# Designing a nanobody against a response regulatory domain-containing protein

The target is a response regulatory domain-containing protein, possibly one domain of it: MTATILLIDDNAVQVATRQAILRRAGYYAIAVLNPKQALDQFQGSGFAAPIDLVITDHIMPGMNGSEFVSQLRQTQPLLPVLVISGLEEAEDEYTGLNVLFRLKPLPPDNLLASVDSLVAHPA

The starting nanobody, numbered sequentially along its chain: EVQLVESGGGLVQPGGSLTLSCAASGFTLRHYQLAWYRQAPGKKRELVAFISIGGATFYMDSVKGRFTISRDNAKNSVYLQMNSLRAEDTAVYYCAARKLGSYDVSWGQGTLVTVSS

All structures and binding effects described here are computed predictions, not measurements.

1. How does mutating the binder's Ser52 to Trp and Ile53 to Phe affect it? The variant is predicted to underperform the starting design, which stays. In CDR2, Ser52 hydrogen-bonds to the backbone of target Ser117 and rests against Leu118, while the binder's Ile53 meets target Val119. With both aromatics present, no reliable binding arrangement emerges. The rings may be too bulky beside this helix, but neither mutation is tested alone.

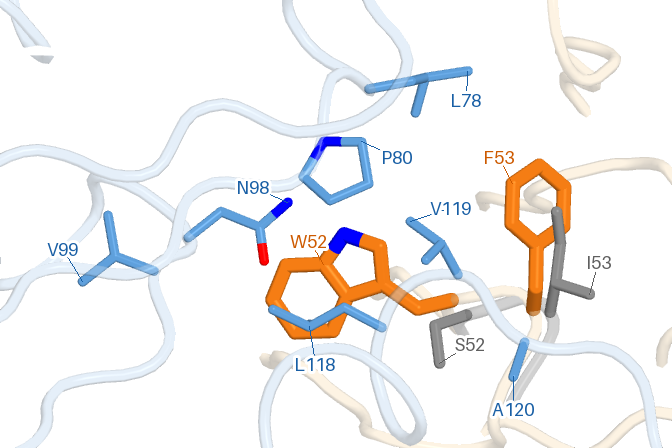
Ser52 to Trp and Ile53 to Phe, with old side chains gray, new ones orange, and target residues, including Leu118 and Val119, blue. Throughout, dashed lines are the polar contacts of just the one model drawn; the discussion ignores those that don't recur across predictions.

2. Does Arg98 to Thr make a better binder, a worse one or an equivalent one? A far worse one, by prediction, so it is dropped. Arg98 in CDR3 hydrogen-bonds to the backbone of target Ile51 and lies against Leu78. The mutant cannot be placed on the target with confidence. Threonine is probably too short to replace arginine's long stem and hydrogen-donating tip.

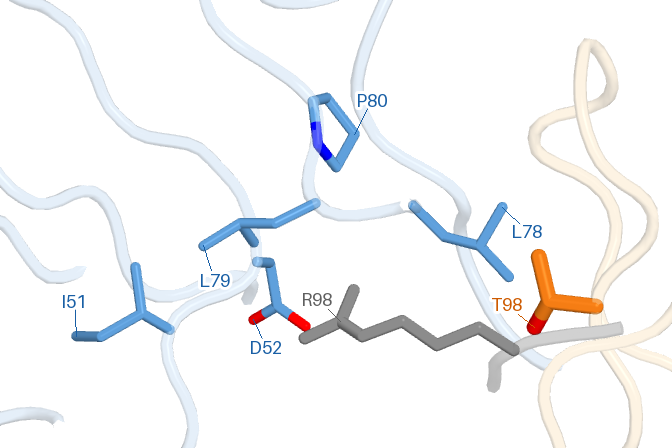
Arg98 to Thr beside target Ile51, Asp52 and Leu78.

3. Would a variant with Ala56 to Thr and Arg98 to Ser outcompete the starting design? No, it is expected to lose heavily. The binder's Ala56, in CDR2, originally touches target Ser117, and the mutant's contacts are too uncertain to describe. The two effects cannot be separated, but the result fits step 2: serine also seems too short to reach the backbone of target Ile51.

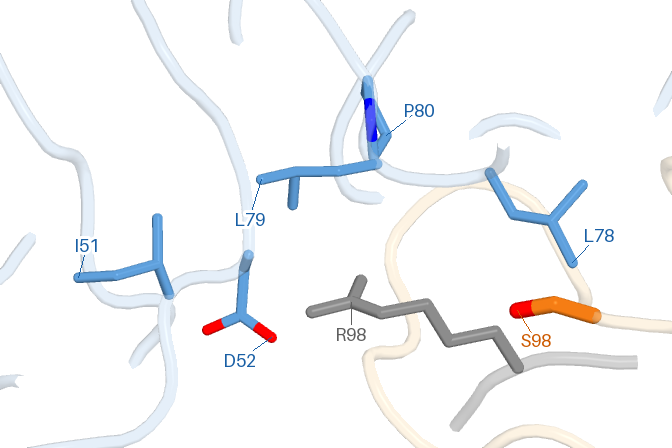
Arg98 to Ser near target Ile51, Leu78 and Leu79.

4. What is Gly101 to Asn likely to do to binding? Likely nothing: the predictions are about level, and glycine stays. This CDR3 residue bonds to target Asp52 through its backbone. Asparagine keeps that bond and adds one from its side chain, while the binder's Ala56 gains a backbone bond with target Ser117. The new bonds may only repay the cost of taking polar groups out of water.

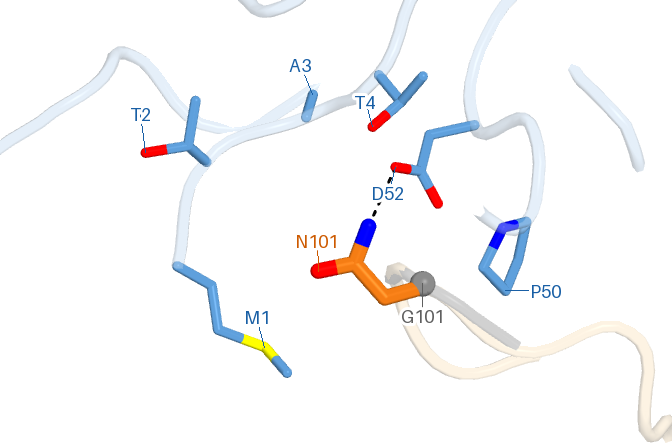
Gly101 to Asn with target Met1, Pro50 and Asp52.

5. How does Phe58 to Ile affect the binder? It is predicted to outperform the start by a wide margin and becomes the best design so far. In CDR2, Phe58 lies against target Asn98, Val99, Leu100 and Leu118, of which isoleucine keeps only Asn98 and Val99. Elsewhere, the binder's Arg30 and His31 gain hydrogen bonds to target His121. Its Ala35 meets target Leu78 as Phe50 and Val105 leave it, and its Ile53 leaves target Val119. The smaller, branched side chain may let the whole nanobody settle more comfortably.

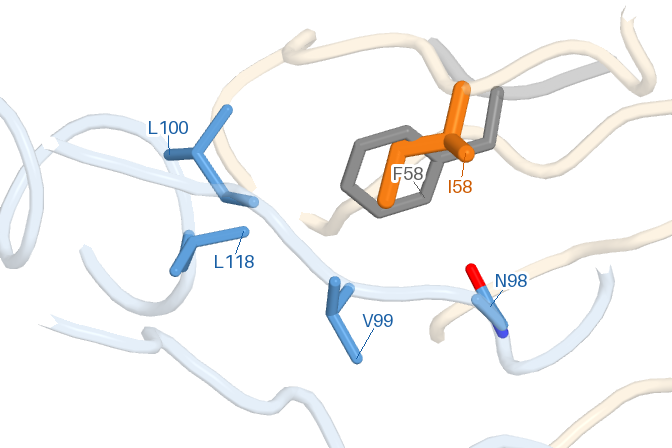
Phe58 to Ile among target Asn98, Val99, Leu100 and Leu118.

6. With Ala56 to Arg and Tyr103 to Arg, is the binder better, worse or equivalent? Predicted to be far worse than the best design so far, it is set aside. Arg56 keeps the contact with target Ser117 and adds Leu100, but sits close to the target's Arg102, where repulsion is plausible. In CDR3, Tyr103 touches target Phe42, Pro50, Ile51 and Gln76 and bonds to the Ile51 backbone. Arginine there retains Pro50 and bonds to the backbone of target Phe47. This step alone cannot divide the blame.

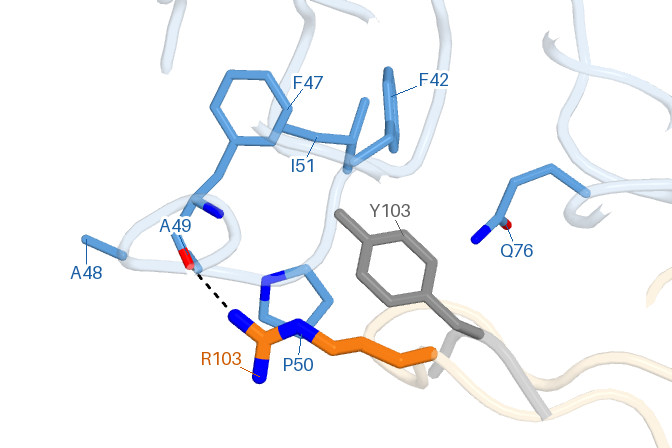
Tyr103 to Arg near target Phe42, Phe47, Pro50 and Gln76.

7. Would Gly101 to Asn, now alongside Ile58, outcompete the best design so far? No, it is predicted to lose. Asparagine preserves the backbone bond to target Asp52, adds a side-chain bond to it and touches Met1. These gains do not explain the decline, although glycine's unusual backbone freedom may matter to this loop.

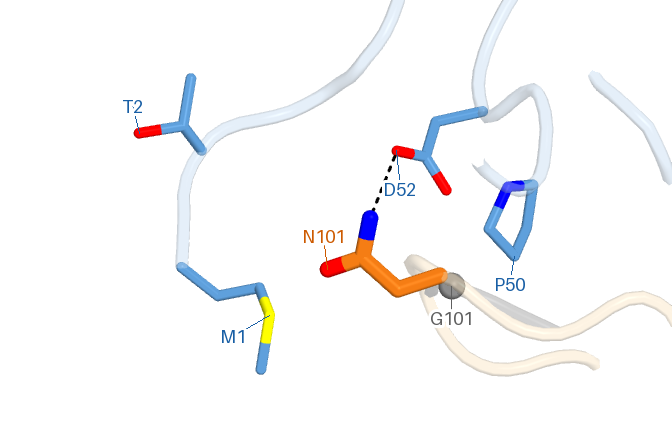
Gly101 to Asn beside target Met1, Thr2 and Asp52.

8. What are Arg30 to His and Phe50 to His likely to do to binding? They are predicted to enhance it, and both are carried forward. In CDR1, Arg30 contacts target His121, whereas His30 has no lasting partner. In CDR2, Phe50 merely touches target Asn98, but His50 also hydrogen-bonds to it and reaches Leu78. A ring with polar nitrogens plausibly suits this mix of amide and hydrocarbon, though neither mutation is isolated. The binder's Gln33, Tyr37 and Ile53 gain contacts with target Leu78, Pro77 and Val119, respectively. Its His31 and Ile53 lose links to target His121, and its Ser52 loses the bond to target Ser117.

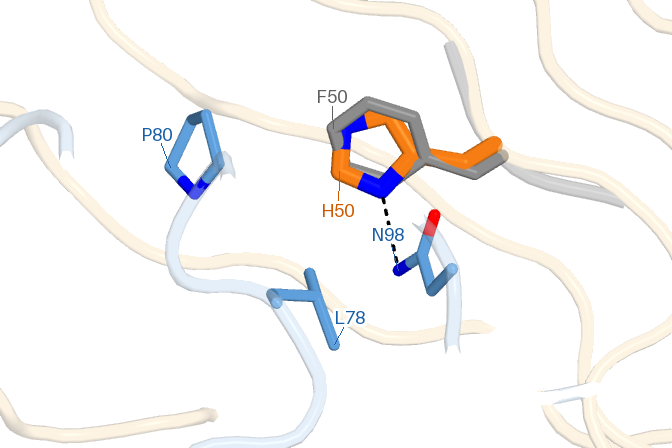
Phe50 to His with target Leu78, Pro80 and Asn98.

9. How do Ser102 to Met and Tyr103 to Val affect the binder? It is expected to underperform the best design so far. Position 102 in CDR3 only grazes the target with either side chain. Valine at 103 gives up tyrosine's packing and its bond to the backbone of target Ile51, and scarcely reaches Pro50 and Gln76. That lost reach is a plausible cause, though the mutations come together.

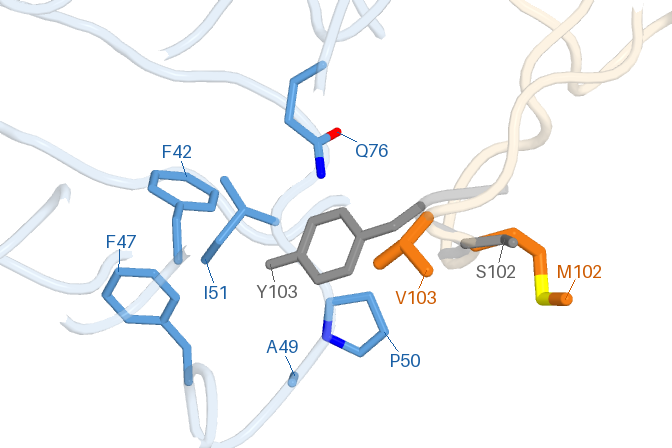
Ser102 to Met and Tyr103 to Val near target Pro50, Ile51 and Gln76.

10. Do Gln33 to Met and Gly101 to Ser give a better, worse or equivalent binder? A much worse one in the prediction, so neither is kept. In CDR1, methionine preserves glutamine's packing against target Leu78 and Pro80 but cannot replace its hydrogen bond to the Leu118 backbone. Ser101 adds a side-chain bond to target Asp52. The binder's Tyr37, His50 and Leu100 lose contacts with target Pro77, Leu78 and Ala3, respectively. The missing amide, the missing glycine or both could be responsible.

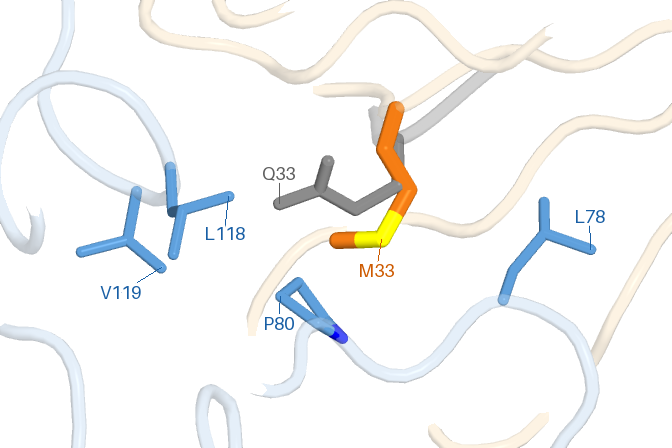
Gln33 to Met beside target Leu78, Pro80 and Leu118.

11. Would the His30 to Ile variant outcompete the best design so far? Plausibly not; they are modelled as evenly matched, and histidine stays. His30 has no persistent contact, while Ile30 leans on target His121, as the binder's Ile53 now does too. Packing against this residue near the end of the target chain appears to be worth little.

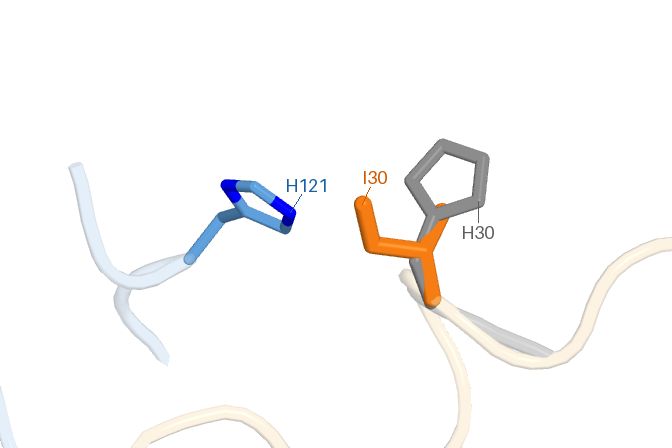
His30 to Ile next to target His121.

12. What are Ile53 to Leu and Tyr103 to Leu likely to do to binding? They are expected to diminish it sharply and are discarded. Leu53 keeps the contact with target Val119 and adds His121. Leu103 loses tyrosine's packing and its bond to target Ile51, only brushing Gln76, and the binder's His50 leaves target Leu78. As in step 9, a shorter, nonpolar residue at 103 seems a poor fit, although Leu53 may contribute.

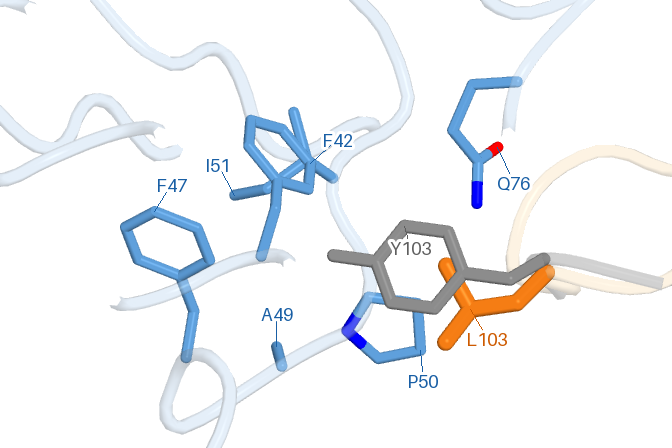
Tyr103 to Leu near target Phe42, Pro50, Ile51 and Gln76.

13. How does Ile58 to Phe affect the binder? It is predicted to fall far below the best design so far, so isoleucine stays. The ring regains target Leu100 and Leu118, but the binder's Gln33 and Ala96 lose target Leu78, and its Gly54 loses a backbone bond with target Ser117. Together with step 5, this suggests that extra bulk at 58 buys local contact at the expense of the wider fit.

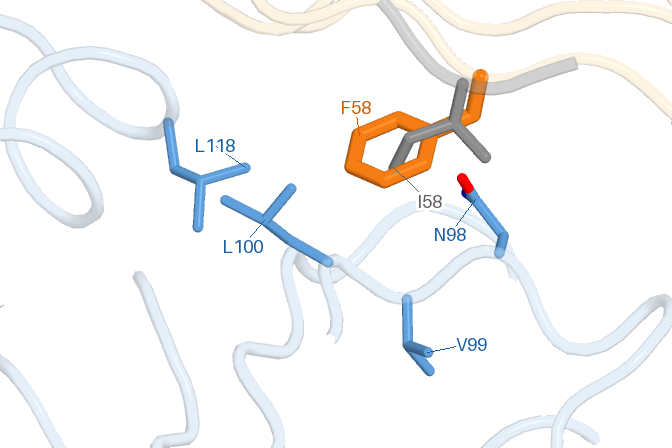
Ile58 to Phe among target Asn98, Val99, Leu100 and Leu118.

14. Is Gly101 to Asn better, worse or equivalent with His30 and His50 in place? Predicted binding is worse, and glycine is retained. Beyond the existing backbone bond to target Asp52, asparagine bonds to Asp52 through its side chain, bonds to the Thr2 backbone and touches Met1. Again the contacts do not explain the result, so added hydrogen bonds alone are a poor guide here.

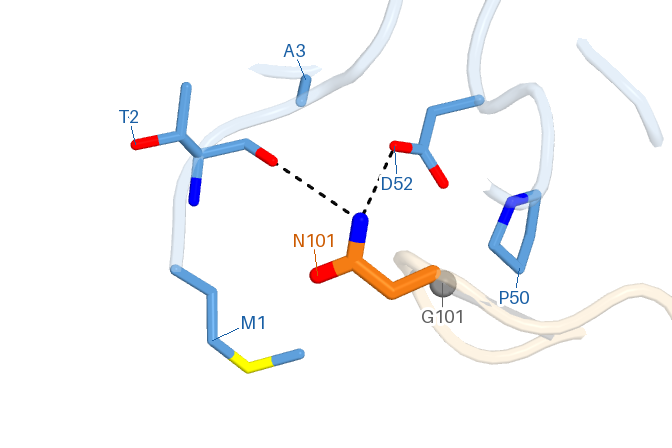
Gly101 to Asn with target Met1, Thr2, Ala3 and Asp52.

15. Would a variant with Ser52 to Thr and Tyr103 to Arg outcompete the best design so far? Yes, it is predicted to, and both mutations are kept. Thr52 still touches target Leu118 and restores the bond to the Ser117 backbone, although binder residues 54 to 56 lose their backbone bonds there. Arg103 trades tyrosine's broader packing and bond to target Ile51 for a bond to the Phe47 backbone, keeping Pro50. Neither mutation can claim the gain alone. Arg103 makes the same contacts as in step 6, which points toward Arg56 as the problem there.

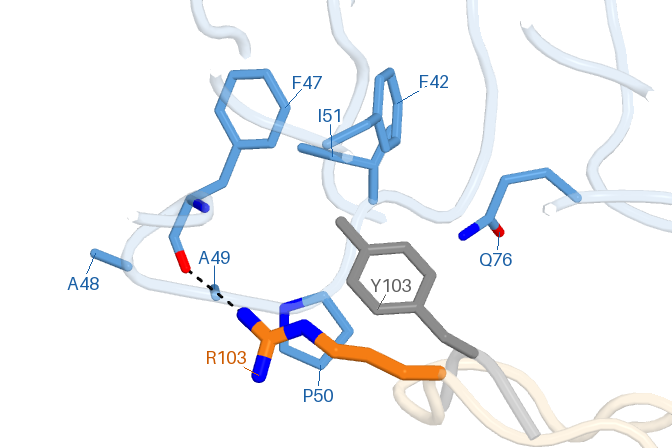
Tyr103 to Arg beside target Phe47, Pro50 and Ile51.

16. What is Gly55 to Pro likely to do to binding? It is computed to diminish it greatly, so glycine stays. In CDR2, Gly55 only skims target Ser117, while proline presses against it. The binder gains contacts elsewhere with target Ser117, Leu78 and Pro77, but its Arg98 loses a hydrogen bond to target Gln76. Proline's ring restricts the backbone and may force an unfavorable shape on this loop.

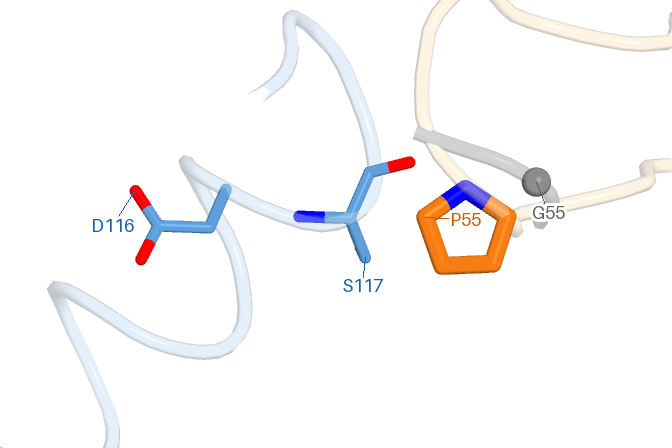
Gly55 to Pro next to target Asp116 and Ser117.

17. How does His50 to Arg affect the binder? It is predicted to underperform the best design so far severely and is dropped. Histidine fits against target Leu78 and Asn98 and hydrogen-bonds to the latter, whereas arginine yields no trustworthy model of the complex. A site that accommodates phenylalanine or histidine may have trouble housing a long, charged side chain.

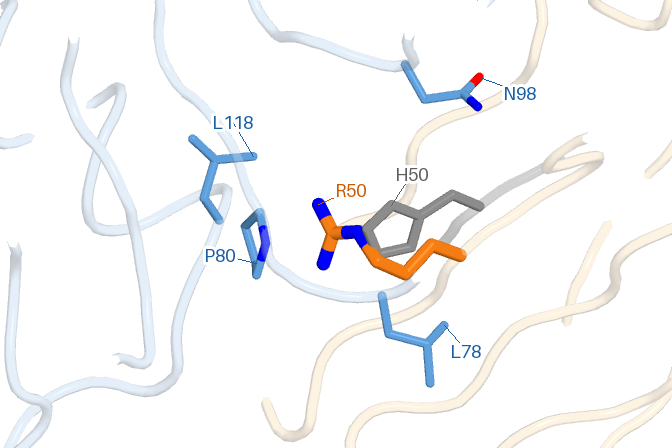
His50 to Arg near target Leu78, Pro80 and Asn98.

18. Does Gly54 to Arg make a better, worse or equivalent binder? A far worse one is predicted, and it is not adopted. Gly54 in CDR2 lightly skirts the target from Asp116 to Ala120. With arginine, the nanobody's placement is uncertain, so its contacts offer no explanation. There may be no room for a large side chain so near the helix.

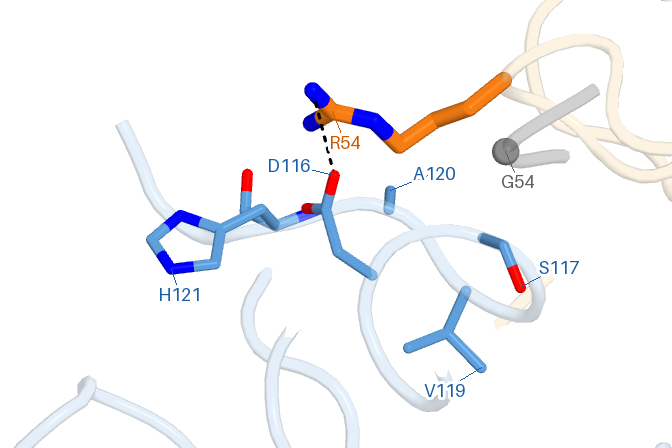
Gly54 to Arg beside target Asp116, Ser117, Val119 and Ala120.

The best design overall comes from step 15 and is predicted to bind far better than the start. It carries Arg30 to His, Phe50 to His, Ser52 to Thr, Phe58 to Ile and Tyr103 to Arg.

Its sequence is: EVQLVESGGGLVQPGGSLTLSCAASGFTLHHYQLAWYRQAPGKKRELVAHITIGGATIYMDSVKGRFTISRDNAKNSVYLQMNSLRAEDTAVYYCAARKLGSRDVSWGQGTLVTVSS

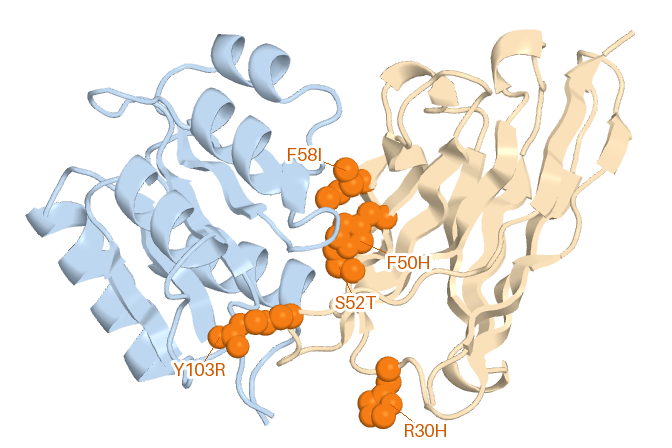
The final complex, with the target pale blue, the binder pale orange, and side chains that differ from the start as orange spheres.

The predictions favor a binder that packs around target Leu78 and offers hydrogen bonds to the target's backbone. The binder's Gln33, Ala35, His50 and Arg98 surround that leucine, while its Gln33, Tyr37 and Arg98 bond to the backbones of target Leu118, Pro77 and Ile51, respectively. Facing target Asn98, the predictions favor a compact polar ring at 50 and isoleucine over phenylalanine at 58, the clearest single gain.

Along the target helix at Ser117 to Val119, they favor a small hydroxyl side chain at binder position 52, isoleucine at 53 and very small residues from 54 to 56. In CDR3, Leu100 covers target Met1, Ala3 and Asp52, and Gly101 bonds to that aspartate without needing a side chain. Binder position 103 appears to need length and a hydrogen-bonding tip, as in tyrosine or arginine.

The predictions argue against shortening the binder's Arg98, placing arginine at 50 or 54, putting proline at 55 or replacing Gly101. With less certainty, because the mutations come in pairs, they also disfavor aromatics at 52 and 53, methionine at 33, valine or leucine at 103, and a positive charge at 56 near the target's Arg102.